Nanobody substitutions against a HicB family protein

The target is a HicB family protein: MNTMTHKGYTARIEFDERDNIFVGRVLGLRVMISFHGETVAELHEAFAGAIEDFLSDCKEQGVKPEKPASGKLMLRVPPEVHGAALVAAQASGKSLNQWATEVIQRASRAY

The starting nanobody, numbered sequentially along its chain, is: EVQLVESGGGVVQPGGSLRLSCAASGFTFSSYSMYWYRQAAGIERELIASITRSGVTLYVDSVKGRFTISRDNSENTMYLQMNSLRAEDTGLYYCAAGVRNSLFPRPGDIDYWGQGTLVTVSS

A model of the two together, with the target as the first chain:
């Protein structure tokens, strides 16, 4: 699995054998943006161009561009789950954020 | 003279599919970004999908994963494949073109509009 990044946006890259090109799809946005290129250089340029166009369009319309994941996460969990997480973090000598980061990281890599 | 002529609209049941076409003439098709807009009764026209002259595509959340925009520069035609249609997809579908290379255009970025083709999704 290959990815590219530009200005904090990440795209997943796949090879399309039918057309013999690389296709990129921007991740983490409500809208779906895709681009393509025949070479790695073309693909990078297409990605950068797509993101620059998206950002420019948002600015011109006065719309705040949808951001990639900020690193801020707010969860609603059952109180007993919240309490158990606090205890586990303290037992591990970690802040809740540190503990939760590690748990989320392991779970995310499993998929 | 510039013409954008939509076709392929009709009546379809929920879950069904339609393929819309937009035949363009009177301008250099490959130099324009192309768009599909949708207008439901009593609502302003909304962008649903874009394809730039370089082939970059954008879909709004309400249609992503169900609709596919494509273009054939040799036939001066843009398409919209609409799958898994829902009642909320009912509306007048417009083809639009703009020379500015924009994914998410302002109304003023659109140089030409088609007349629209009606899509009705009903049981």

All structures and binding effects here are computed estimates that only experiments could confirm.

The first mutant combines Gly55Ser and Val56Leu in the nanobody's CDR2, where Gly55 grazes target Ser34 and His36 and Val56 rests against target Ala50. Per the model, the pair probably impairs recognition severely, so the starting sequence remains the working design. No reliable binding geometry emerges. Both substitutions add bulk, which suggests crowding, but either could be responsible.

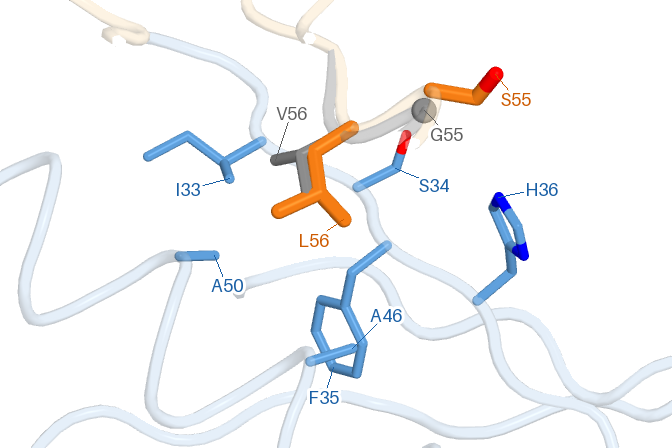
Gly55Ser and Val56Leu overlaid on the earlier pose near target Ser34, His36 and Ala50, with old side chains gray, new ones orange and target residues blue. In every panel, a dashed line is a polar contact in that particular model; only those that persist from model to model count as bonds in the text.

Next come Thr57Tyr and Leu103Asn. Thr57 hydrogen-bonds to target Ser34, including backbone to backbone. Leu103, in CDR3, lies against target Ala50, Asp53 and Phe54, and its backbone bonds to target Asp57. The computed outcome is strongly negative for binding. The model cannot place this mutant with confidence; plausibly a polar amide is a poor replacement for leucine on a partly hydrophobic helix face.

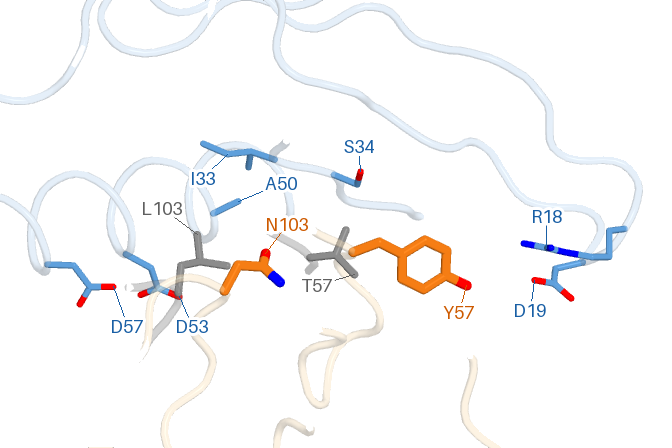
Thr57Tyr and Leu103Asn with target Ser34, Ala50, Asp53 and Asp57.

Thr57Trp and Leu103Val alter the same contacts, with target Ser34 and the helix around target Phe54. This mutant is predicted to be a much weaker binder than the working design, and its pose is uncertain. Valine is hydrophobic but may lack leucine's reach, while tryptophan may be too large beside the paired strands.

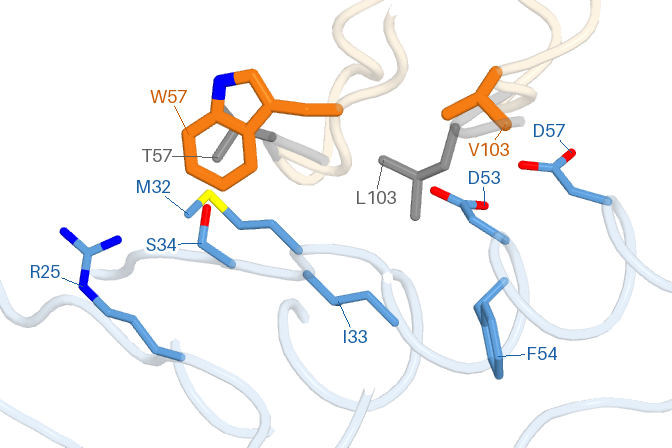
Thr57Trp and Leu103Val with target Ile33, Ser34, Asp53 and Phe54.

Leu58Asp replaces a side chain that covers target Val31 and Ile33, and Phe104Val one that leans on target Asp57 and Gln61. Per the model, recognition probably suffers badly. There is no dependable complex to inspect, though pressing a carboxylate against aliphatic side chains should be costly, and a branched valine could disturb the loop.

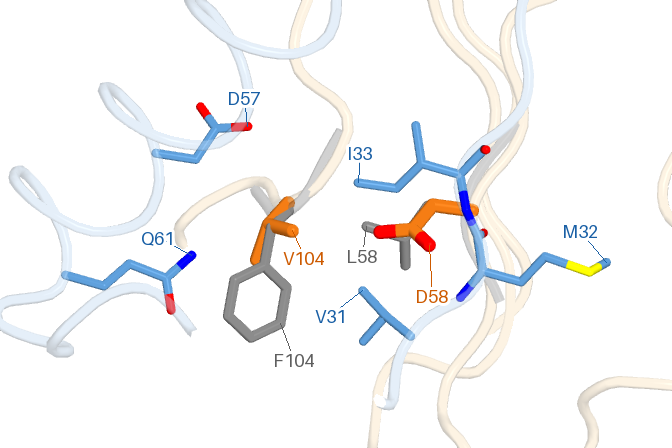
Leu58Asp and Phe104Val overlaid on the earlier pose with target Val31, Ile33, Asp57 and Gln61.

Val56Arg changes the contact with target Ala50, while Arg106Phe removes an arginine that lies along target Glu60 and Gln61 and bonds to the Glu60 backbone. Against the working design, the computed effect on binding is sharply negative, with no convincing pose. A long, charged arginine seems ill suited to the small nonpolar contact at position 56, although its effect is not isolated.

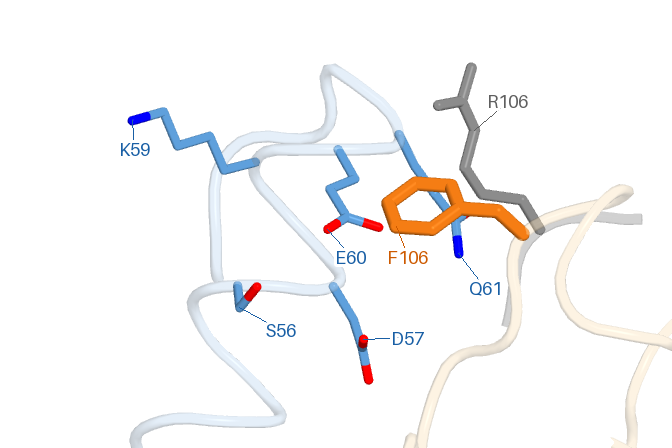
Arg106Phe overlaid on the earlier pose near target Lys59, Glu60 and Gln61.

In the Val56Thr and Pro105Leu mutant, the valine facing target Ala50 changes along with a proline whose backbone bonds to target Gln61. It is predicted to be the weaker binder, and its placement is unresolved. Threonine keeps valine's shape but adds polarity, and losing proline may loosen CDR3; either could account for the decline.

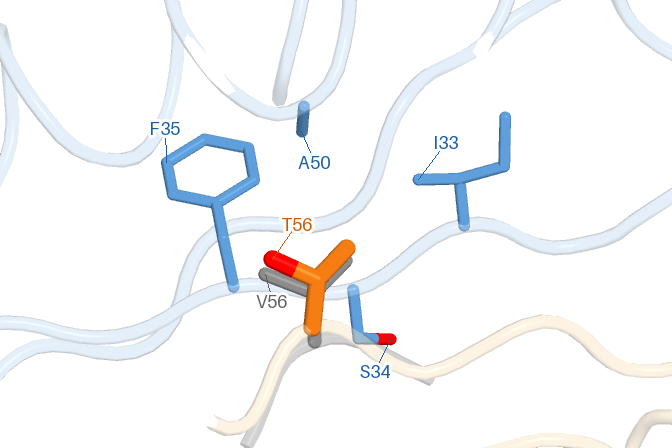
Val56Thr with target Ile33, Phe35 and Ala50.

Tyr59Trp is paired with Arg106His. Tyr59 both pairs its backbone with target Met32 and packs against that residue, while Arg106 meets target Glu60 and Gln61. Per the model, these substitutions probably impair recognition. No trustworthy contacts are available to explain this, though the larger indole may fit less well against the methionine.

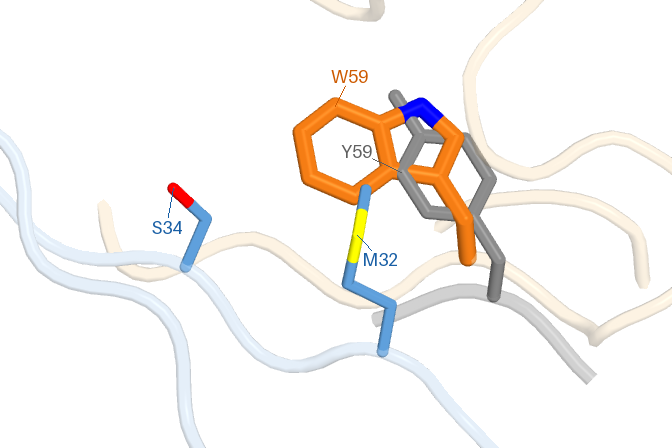
Tyr59Trp with target Met32 and Ser34.

Phe104Leu and Asp109Asn both fall in CDR3. Phe104 touches target Asp57 and Gln61 and bonds to them through its backbone, and Asp109 sits near the like charge of target Glu60. The computed outcome is strongly positive for binding, and both substitutions enter the working design. Leu104 keeps the backbone bonds and now reaches target Phe54, Asn109 hydrogen-bonds to target Glu60, and Leu103 gains contact with target Ile33. Better hydrophobic fit and relief of charge repulsion are both likely contributors, but their shares cannot be separated.

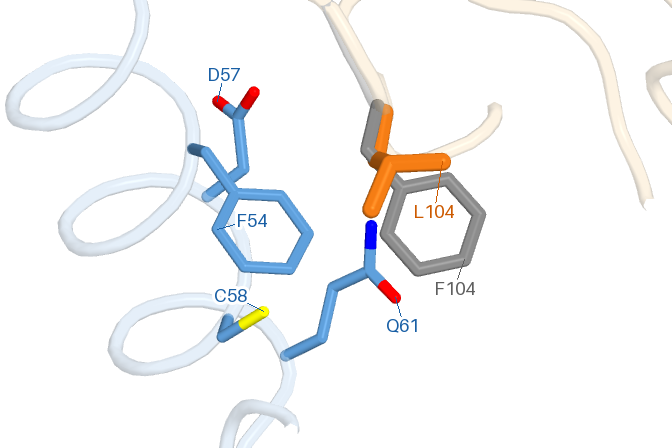
Phe104Leu with target Phe54, Asp57, Cys58 and Gln61.

Arg106Lys and Asn109Glu then change residues that each hydrogen-bond to target Glu60. Built from the updated working design, this mutant is expected to bind much more weakly. Lys106 keeps the bond to the Glu60 backbone but loses target Gln61, Glu109 puts a negative charge back beside target Glu60, and Leu103 loses target Ile33. Renewed repulsion is a likely cause, though the lost packing may matter too.

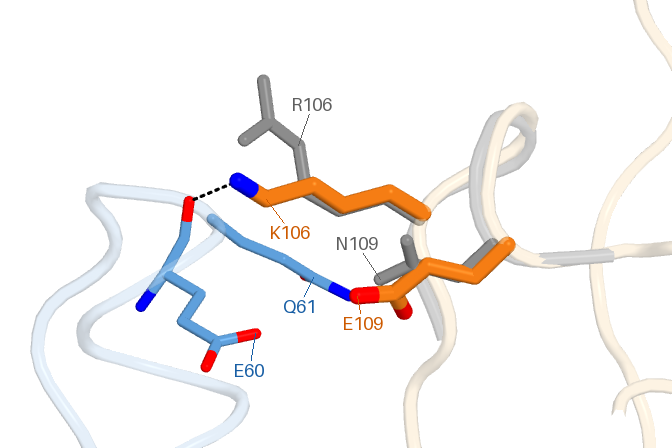
Arg106Lys and Asn109Glu with target Glu60 and Gln61.

Tyr59Phe removes the hydroxyl from the ring beside target Met32, and Pro105Ser replaces a proline that now only brushes target Gln61. Per the model, recognition is probably greatly impaired, and no pose is well supported. The old contacts do not readily explain so large a loss; the proline may matter mainly for loop shape.

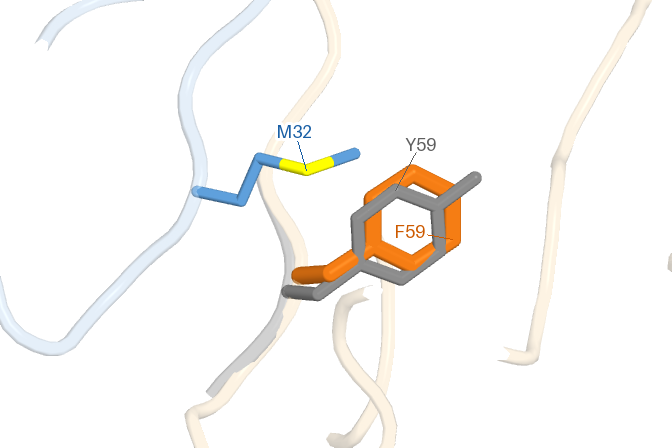
Tyr59Phe with target Met32.

Asn101Ser, made alone, shortens a side chain that hydrogen-bonds to target Asp53. The computed result is positive for binding, and Ser101 joins the working design. Serine preserves that bond, while Leu103 recovers the packing against target Ala50 and Asp53 seen in the starting design. The shorter donor probably lets the loop settle closer to the helix.

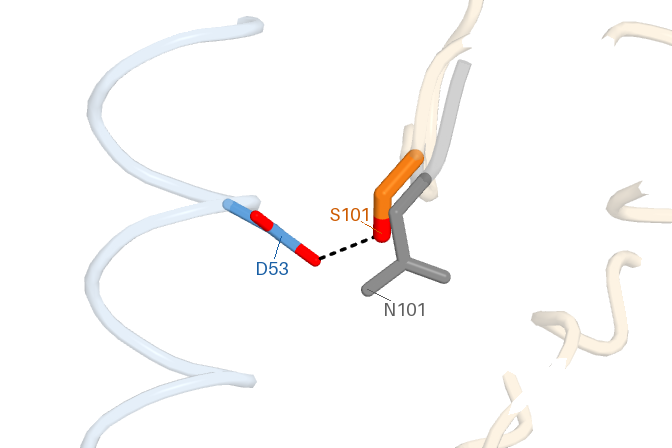
Asn101Ser with target Asp53.

Tyr59Pro and Pro105Lys act on the backbone pairing with target Met32 and the glancing contact with target Gln61. The mutant is predicted to be by far the weaker binder and has no credible docked position. Proline lacks a backbone NH and suits strands poorly, so it may disrupt the pairing, apart from any effect of the lysine.

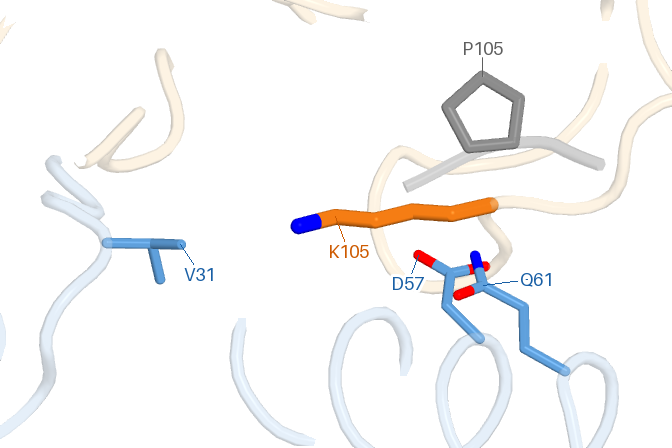
Pro105Lys overlaid on the earlier pose with target Val31, Asp57 and Gln61.

Arg100His changes the salt-bridge partner of target Glu60, and Leu103Arg the leucine nestled among target Ile33, Ala50, Asp53 and Phe54. Per the model, the combination probably damages recognition heavily. The geometry is uncertain, but a mostly neutral histidine would struggle to keep the salt bridge, and arginine would bring charge into a largely nonpolar patch.

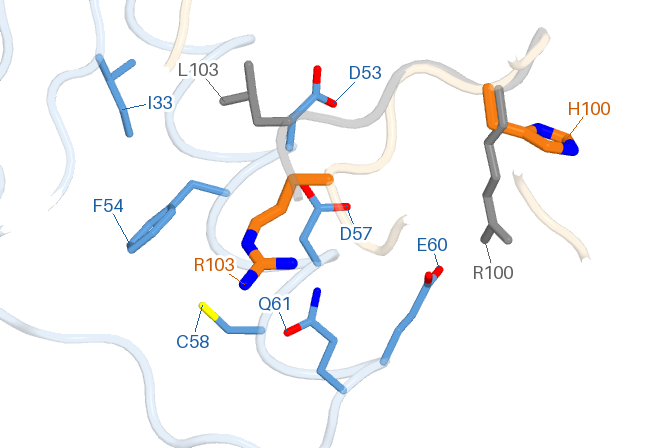
Arg100His and Leu103Arg overlaid on the earlier pose with target Ile33, Asp53, Phe54 and Glu60.

Tyr59Met and Leu104Ser replace the ring against target Met32 and the leucine against target Phe54 and Asp57. The computed outcome is strongly negative for binding, and the complex is poorly defined. Serine is probably too small and polar to supply the leucine's packing, and a flexible methionine may be no match for the ring.

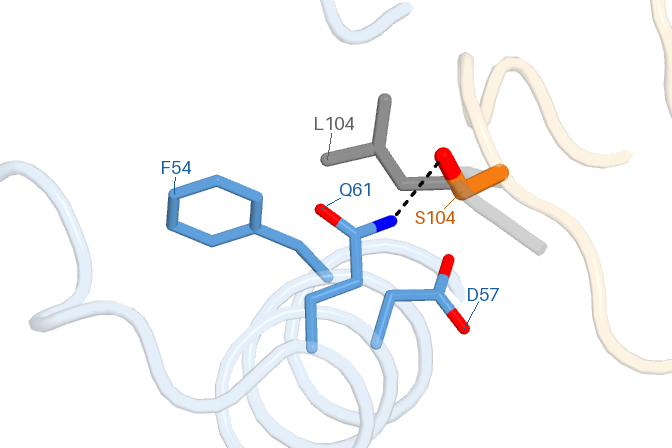
Leu104Ser with target Phe54, Asp57 and Gln61.

Ser102Arg exchanges a small residue that hydrogen-bonds to target Asp57 for a long, positive one. This mutant is predicted to bind more weakly than the working design. Arg102 lies against target Asp57 and forms a salt bridge with target Glu60, but the serine's hydrogen bond is gone. The new bridge apparently does not repay that loss, perhaps because the nanobody's Arg100 already engages the same glutamate.

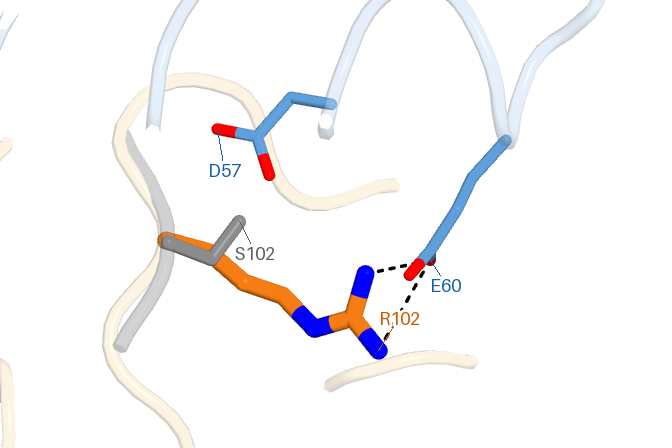
Ser102Arg with target Asp57 and Glu60.

Gly98Leu comes with Arg106Leu. Gly98 has no persistent contact with the target, and Arg106 at this stage simply rests on target Glu60 and Gln61. Per the model, the pair probably enhances recognition, and both are carried into the working design. Leu106 touches the same residues and Leu98 makes no lasting contact, so the contacts do not explain the gain. Either leucine might help by steadying CDR3.

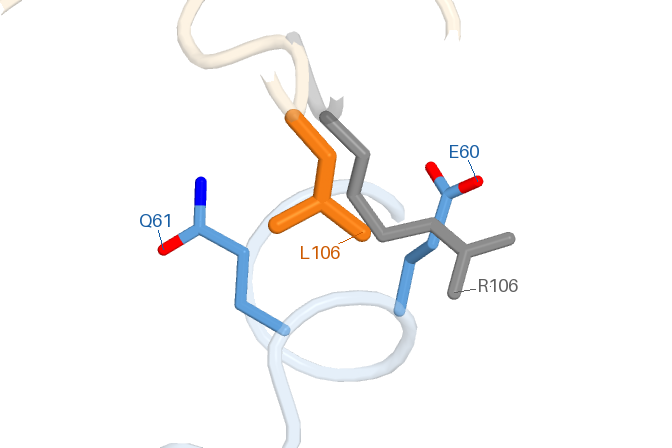
Arg106Leu with target Glu60 and Gln61.

Thr57His and Asn109Tyr put rings where threonine pairs its backbone with target Ser34 and asparagine bonds to target Glu60. Against the working design, the computed effect on binding is strongly negative. With no settled pose, the cause is open: histidine may crowd the strand pairing, or tyrosine may be too long to reproduce the amide's bond.

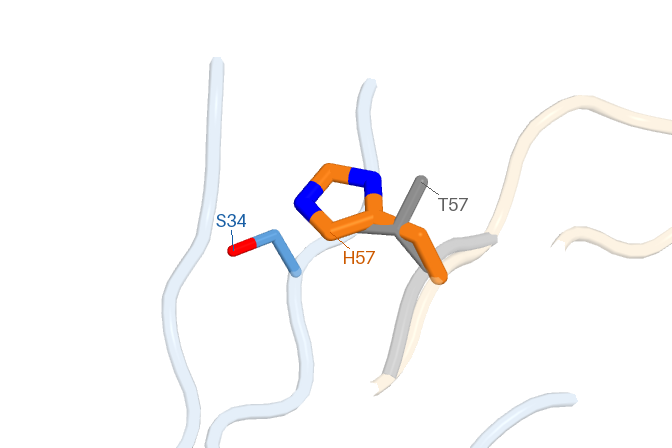
Thr57His overlaid on the earlier pose beside target Ser34.

Val56Tyr changes only the side chain facing target Ala50. The mutant is predicted to be a much weaker binder and cannot be docked confidently. Here the loss belongs to position 56 alone. A snug, nonpolar site would explain it, and would also fit the earlier mutants carrying leucine, arginine or threonine there.

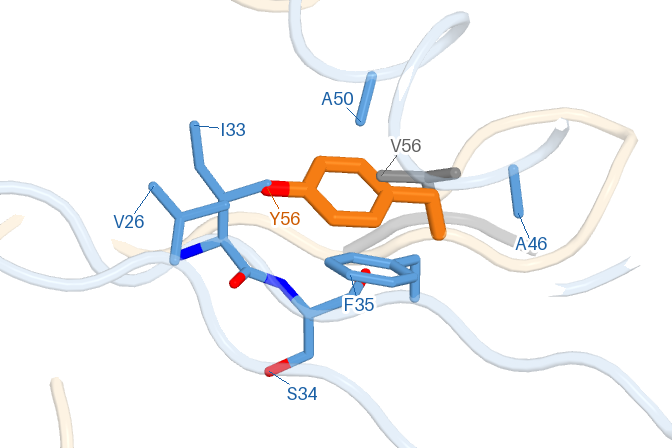
Val56Tyr overlaid on the earlier pose with target Ile33, Phe35, Ala46 and Ala50.

Leu106Pro replaces the leucine lying on target Glu60 and Gln61. Per the model, it probably impairs recognition severely, and no reliable arrangement is found. A proline directly after Pro105 would restrict the backbone and could pull the neighboring CDR3 residues out of register with the helix.

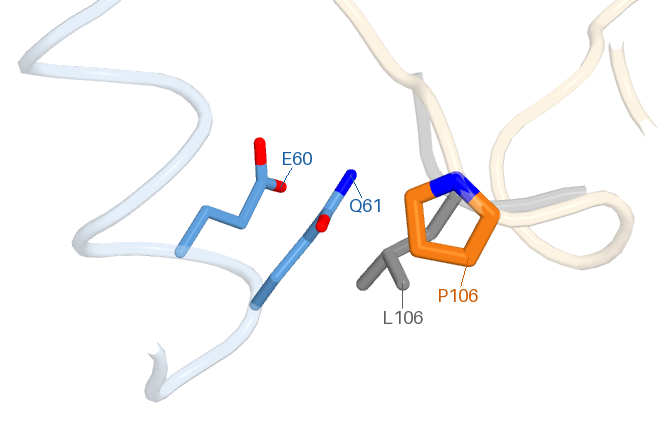
Leu106Pro overlaid on the earlier pose with target Glu60 and Gln61.

The best design overall therefore carries Gly98Leu, Asn101Ser, Phe104Leu, Arg106Leu and Asp109Asn. It is predicted to bind far better than the starting nanobody, and its interface is modelled with confidence.

Its sequence is: EVQLVESGGGVVQPGGSLRLSCAASGFTFSSYSMYWYRQAAGIERELIASITRSGVTLYVDSVKGRFTISRDNSENTMYLQMNSLRAEDTGLYYCAALVRSSLLPLPGNIDYWGQGTLVTVSS

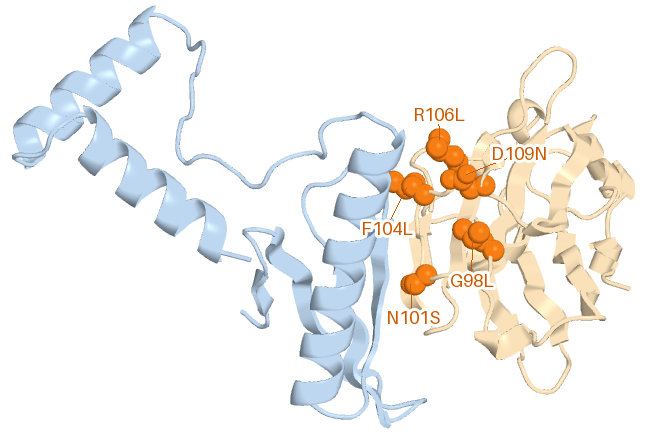
The whole final complex, with the target pale blue, the nanobody pale orange and the side chains that differ from the start as orange spheres.

For this target, the predictions favor a binder that pairs with its strand and covers the adjoining helix. On the strand side, nanobody Thr57 and Tyr59 bond backbone to backbone with target Ser34 and Met32, Leu58 covers target Val31 and Ile33, and a compact, nonpolar Val56 meets target Ala50. Framework residues Asp61 and Lys64, never varied, add a salt bridge and a hydrogen bond with target Arg30. Every mutant touching positions 55 to 59 is predicted to bind worse, so the model favors leaving that stretch intact, although only Val56Tyr is tested alone.

On the helix side, the predictions favor leucines at nanobody positions 103 and 104 around target Phe54, and small hydrogen-bond donors at 101 and 102 for target Asp53 and Asp57. Target Glu60 is best served by a positive Arg100 and a neutral amide at 109, with Leu106, introduced alongside Leu98, packing nearby. The predictions argue against a bulky ring at 56, arginine at 102 and proline at 106. Less directly, through paired substitutions, they also discourage an acid at 109, polar residues at 58, 103 or 104, and the loss of Pro105. Although the helix is acidic, close fit appears to count for more than added positive charge.